# Mutating a minibinder against mitochondrial cardiolipin hydrolase

The binder covers a surface of mitochondrial cardiolipin hydrolase where an exposed strand runs between loops and helices, presenting backbone groups, nonpolar patches and basic side chains.

Target sequence: MGRLRWRVAAAVLPWVLRWLRYGRRRRRLRREVLFFPSQVTCTEALLRAPGAAPSALPDSCPCGLPHGESSLSRLMRALLAARVSLELCLFAFSSPQLGRAVQLLHQRGVRVRVVTDCDYIGPPGSTRSHLVLSAGIQVRHDQDLGYMHHKFAVVDRRVLITGSLNWTTQAIQNNRENVLIMEDDEYVRLFLEEFERIWEEFNPRKYTFFPQKKKSH

Starting binder: MKPIEELLKDKEKMEEFFEYIRKNYIHFKNAKIEDFEPYDAEKDEKTGGYFIALIDKEGSLYYFYWKP

All structures and outcomes here are predictions, with no measured affinities to back them. The binder has 68 residues, so every residue numbered above 100 is the target's. Initially, the binder's third strand pairs with the target backbone at Ala135, Gly136 and Val139. Each candidate is made from, and compared with, the incumbent: the best design so far.

## Tyr25→Val

What happens when this loop tyrosine shrinks to valine?

Result: The candidate comes out ahead in the prediction and becomes the incumbent. Tyrosine rests against Ala135, whereas valine only grazes Ala135 and His106. The ring seems dispensable, though the contacts do not explain the gain.

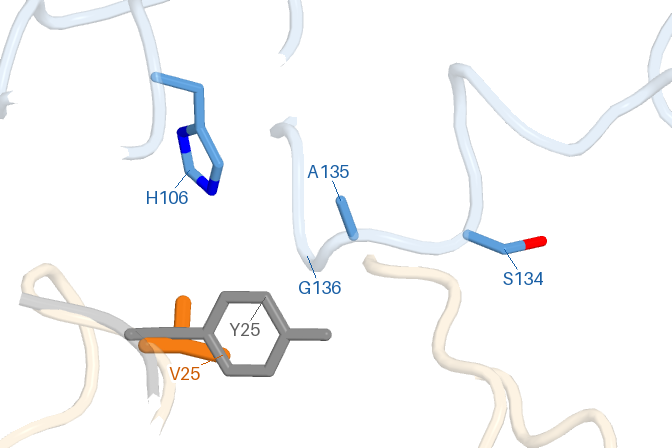
Tyr25→Val near His106 and Ala135, with the old side chain gray, the new one orange and target residues blue. Dashes in these pictures mark polar contacts in a single prediction; the discussion ignores those that don't recur across predictions.

## Ser60→Glu

Does the third strand suit an acid near Arg140?

Result: Glutamate is predicted to be severely damaging. Serine hydrogen-bonds to Gln138 and Arg140, while the variant cannot be placed reliably. Despite the nearby positive charge, a longer, charged side chain may be hard to accommodate.

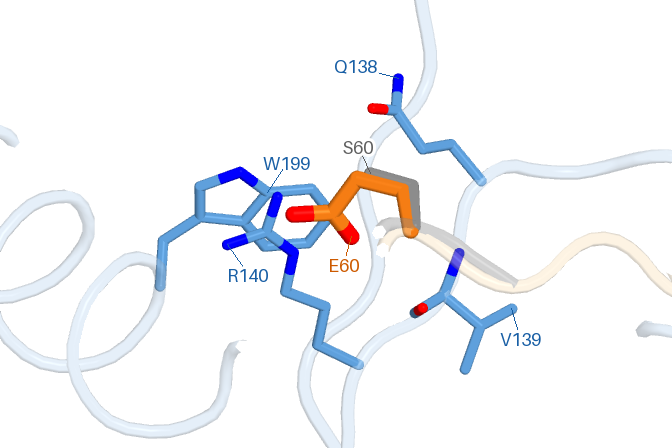
Ser60→Glu overlaid on the incumbent's pose, beside Gln138, Arg140 and Trp199.

## Ser60→Ile/Leu61→Tyr

How do isoleucine and tyrosine fare side by side in that strand?

Result: The pair outperforms the incumbent in silico and is carried forward. Ile60 trades serine's hydrogen bonds for contact with Trp199, still touching Gln138. Tyr61 keeps the backbone bond to Val139 and the contact with Pro204, and adds packing against Val139 and His141.

Elsewhere, Gly59 gains a backbone hydrogen bond to Arg140, Ile55 leaves Pro204, and Tyr65 loses a backbone bond to Ser134. Broader nonpolar packing plausibly outweighs the losses, but neither mutation can be credited alone.

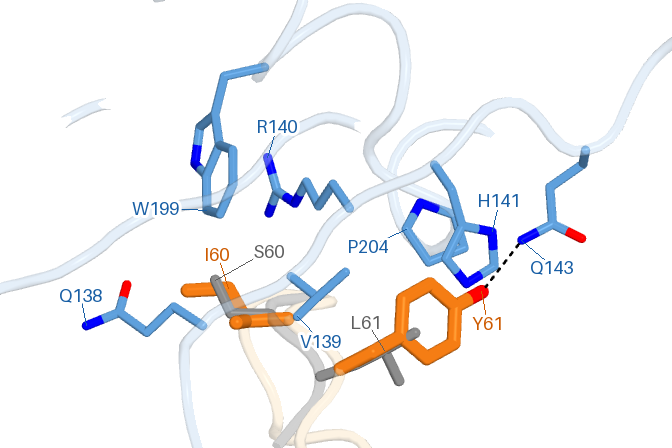
Ser60→Ile/Leu61→Tyr among Gln138, Val139, His141, Trp199 and Pro204.

## Glu58→Arg

What does reversing this loop residue's charge do?

Result: The reversal is predicted to be tolerated, without benefit, so Glu58 stays. The backbone hydrogen bond to Arg140 survives and the one to Asn203 disappears. Contact through the main chain may explain why this swap matters little.

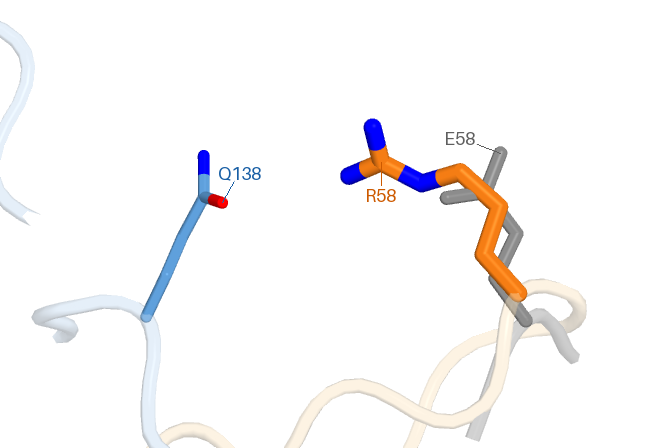
Glu58→Arg beside Gln138.

## Glu58→Gln/Tyr62→Ser

What if the same acid becomes an amide while a third-strand ring is removed?

Result: This candidate comes out far behind in the prediction. Gln58 keeps the backbone bond to Arg140 but not to Asn203, and Ser62 touches Gly136 but no longer Gln138. Lys57 loses its backbone bond to Arg205, while Ile55 regains Pro204. Since Arg58 also gives up Asn203 at little cost, the missing ring is the likelier cause, though it is not isolated.

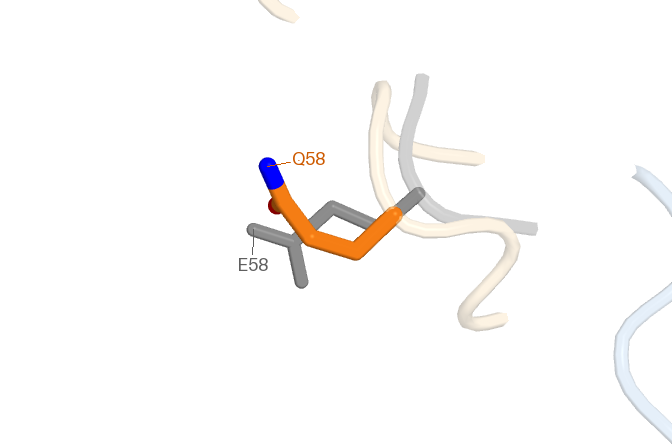
A close-up of Glu58→Gln, with no target residue near enough to draw.

## Ile55→Arg

Can arginine stand in for this second-strand isoleucine?

Result: It underperforms badly in silico. Isoleucine lies against Arg205, and the variant has no dependable binding mode. Repulsion between the two arginines is a reasonable inference.

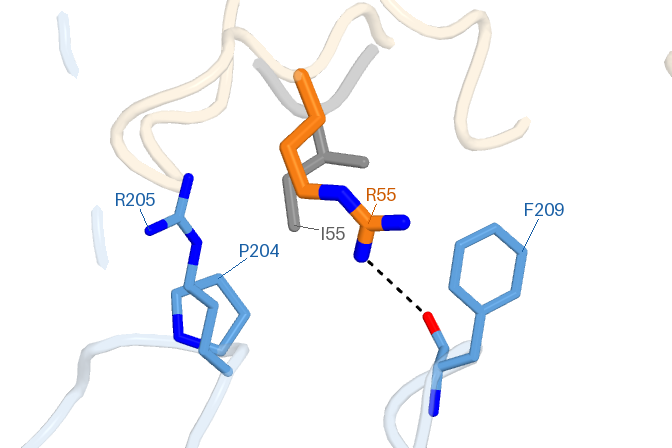
Ile55→Arg near Pro204, Arg205 and Phe209.

## Lys46→Trp/Tyr65→His

What follows from a loop tryptophan combined with a third-strand histidine?

Result: Together they are predicted to be highly damaging. Lys46 has no lasting target contact and Tyr65 only brushes Ser134, yet the variant's placement becomes uncertain. Those sparse contacts neither explain the loss nor identify the mutation responsible.

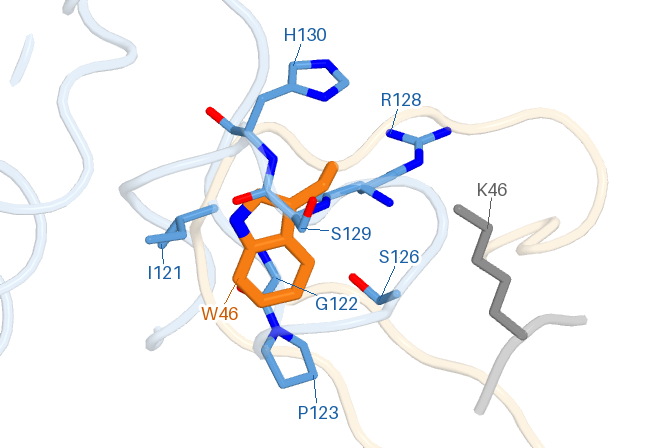
Lys46→Trp overlaid on the incumbent's pose, near Ile121, Arg128 and His130.

## Lys46→Asp

How does aspartate alone do at that loop position?

Result: The candidate comes out about level in the prediction and is not adopted. Neither residue engages the target steadily, and a regained contact between Ile55 and Pro204 brings no evident advantage.

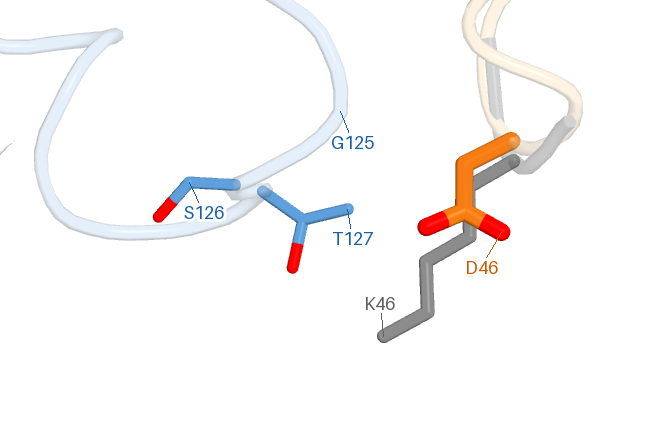
Lys46→Asp near Gly125, Ser126 and Thr127.

## Lys46→Asp/Phe51→Tyr

Does adding a second-strand tyrosine to that aspartate change the picture?

Result: The pair roughly matches the incumbent in silico, and neither mutation is kept. Asp46 remains disengaged. Tyr51 meets His130 and Leu131, whereas this incumbent's Phe51 has no steady partner, so added contact need not improve a design.

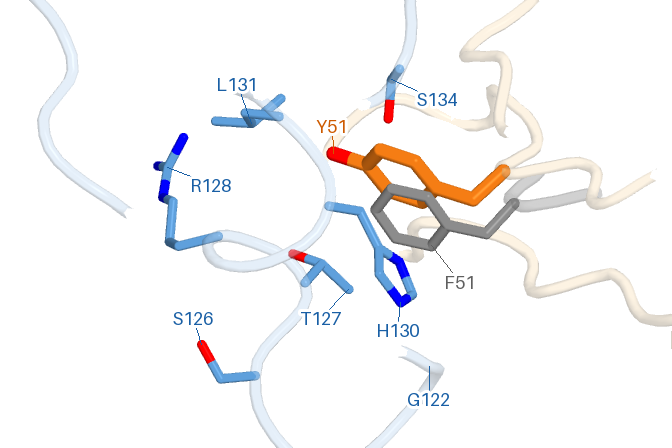
Phe51→Tyr near His130, Leu131 and Ser134.

## Lys46→Met

What about an uncharged, flexible replacement for the lysine?

Result: Methionine is predicted to be tolerated but no better, leaving the incumbent in place. Like lysine and aspartate, it forms no persistent contact, suggesting that charge here matters little.

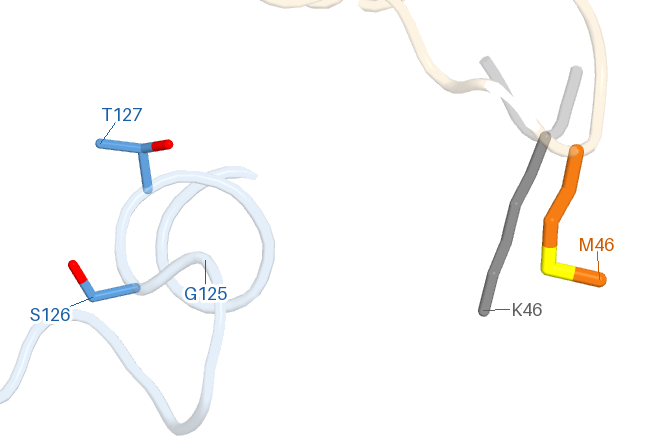
Lys46→Met beside Gly125, Ser126 and Thr127.

## Lys57→Glu/Tyr61→Ser

How does a loop charge reversal combine with serine in the third strand?

Result: The combination falls far behind in the prediction. In the incumbent, Lys57's backbone bonds to Arg205 and Tyr61 covers Val139, His141 and Pro204. The variant yields no trustworthy pose. Serine may be too small to supply that packing, but this candidate cannot separate the two mutations.

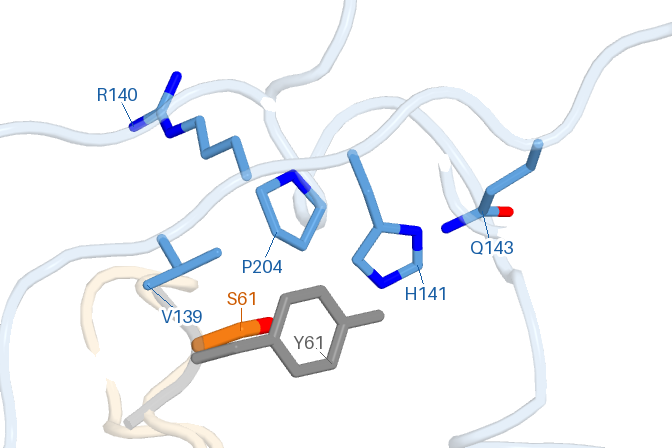
Tyr61→Ser near Val139, His141 and Pro204.

## Asp44→Phe

What does an aromatic ring do in place of this first-strand acid?

Result: Phenylalanine underperforms by a wide margin in silico. Asp44 has no consistent target contact, so lost contacts cannot explain why the variant's docking becomes unreliable. The aspartate might support the binder's own fold.

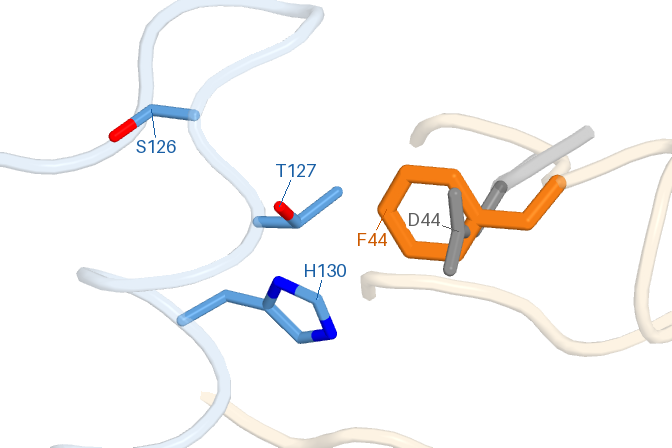
Asp44→Phe near Ser126, Thr127 and His130.

## Ile26→Tyr/Tyr62→Met

What happens when a loop gains a ring and the third strand gives one up?

Result: The exchange is predicted to be strongly damaging. Ile26 only skims His106, Gln107 and Gly109, while Tyr62 sits against Gly136 and Gln138. No clear pose emerges for the variant. Both replacements of Tyr62 accompany large losses, which suggests its ring matters, although each comes with another mutation.

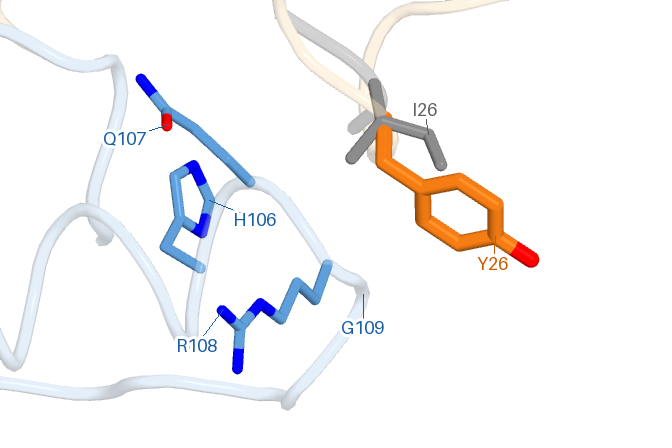
Ile26→Tyr beside His106, Gln107 and Gly109.

## Glu42→Val

How does valine compare with glutamate in the first strand?

Result: Valine is predicted to be advantageous and joins the incumbent. Glu42 has no steady contact by this stage, whereas Val42 nestles against Pro124, and Ile55 again reaches Pro204. Valine favors strands and suits proline's nonpolar ring, and either property could contribute.

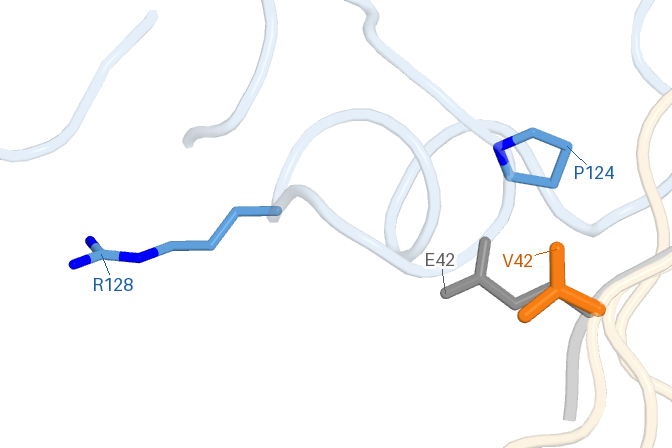
Glu42→Val near Pro124 and Arg128.

## Tyr63→Trp

Does a larger aromatic suit this third-strand site?

Result: Tryptophan comes out behind in the prediction. The backbone bonds to Ala135 and Gly136 persist, but tyrosine's packing with Ile121, His130, Leu133 and Val139 is gone. His27 also loses its hydrogen bond to the Val110 backbone, while Ile26 gains contact with Gln107. The larger ring probably fits this pocket poorly.

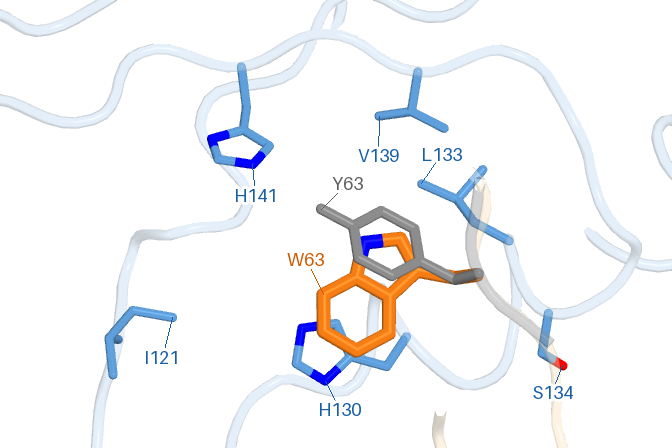
Tyr63→Trp among Ile121, His130, Leu133 and Val139.

## Lys57→Glu/Tyr61→Glu

What if both of these positions become glutamate?

Result: The candidate finishes about even in silico, and the incumbent stays. Glu57 preserves the backbone bond to Arg205. Glu61 retains the backbone bond to Val139, lies against Val139 and His141, and adds a hydrogen bond to His141. Both it and Ile55 lose contact with Pro204.

This points to Ser61 as the likely problem in Lys57→Glu/Tyr61→Ser, since glutamate is long enough to replace some of the ring's packing. Val42 is now present, however, so the comparison is imperfect.

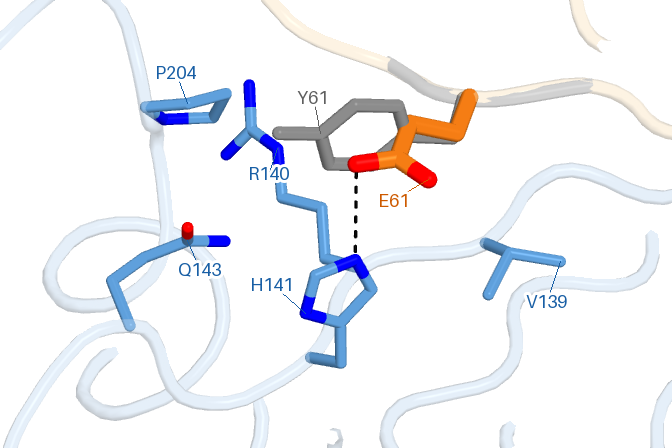
Tyr61→Glu beside Val139, His141 and Pro204.

## Glu37→Gln/Asp40→Val

What comes of neutralizing these two first-strand acids?

Result: The pair underperforms heavily in silico. In the incumbent, Glu37 forms a salt bridge with Arg205 and Asp40 touches Pro124; the variant has no convincing placement. Glutamine cannot supply the charge pairing, a plausible cause, but Val40 may also contribute.

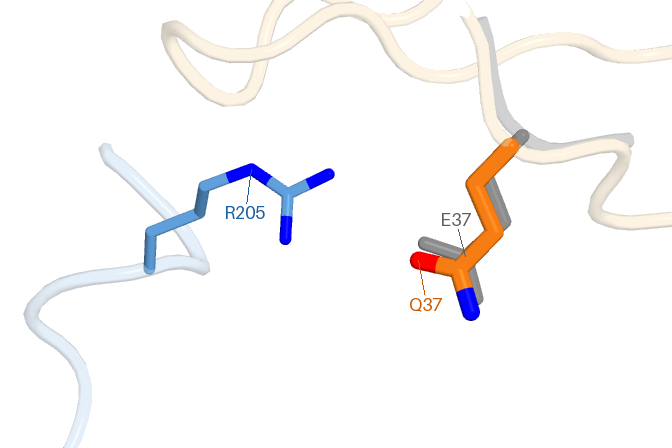
Glu37→Gln overlaid on the incumbent's pose, beside Arg205.

## The resulting design

The best design carries Tyr25→Val/Glu42→Val/Ser60→Ile/Leu61→Tyr. It comes out far ahead of the start in the prediction, with a confidently modelled interface.

Final binder: MKPIEELLKDKEKMEEFFEYIRKNVIHFKNAKIEDFEPYDAVKDEKTGGYFIALIDKEGIYYYFYWKP

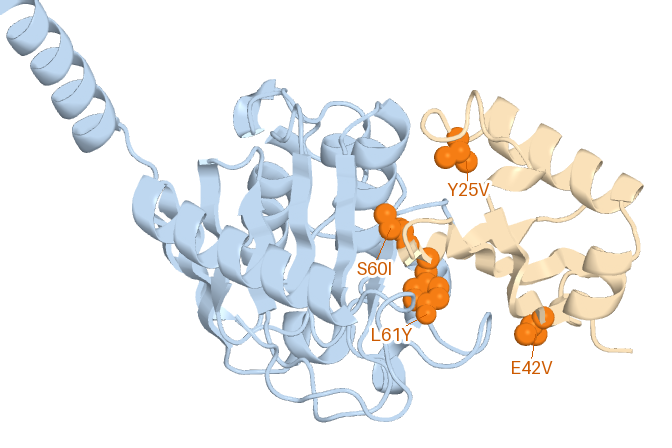
The final complex, with the target pale blue, the binder pale orange and the mutated side chains as orange spheres.

## What this target wants from a binder

The predictions favor a strand that pairs with the target backbone at Ala135, Gly136 and Val139 and carries well-fitting side chains. These are a branched nonpolar residue at binder position 60 against Trp199, a residue at 61 long enough to reach His141, probably a ring at 62, and tyrosine in preference to tryptophan at 63.

Around that strand, the favored model has His27 hydrogen-bonding to His106 and Val110, nonpolar Val42 and Ile55 against Pro124 and Pro204, and acidic Glu37 paired with Arg205. Valine is preferred to tyrosine at 25. Positions 57 and 58 engage through their backbone and appear more permissive.

The predictions argue against glutamate at 60, arginine at 55 and phenylalanine at 44. Less certainly, because the evidence comes from paired mutations, they also discourage serine at 61, replacing Tyr62, neutralizing Glu37 and Asp40 together, and combining Trp46 with His65.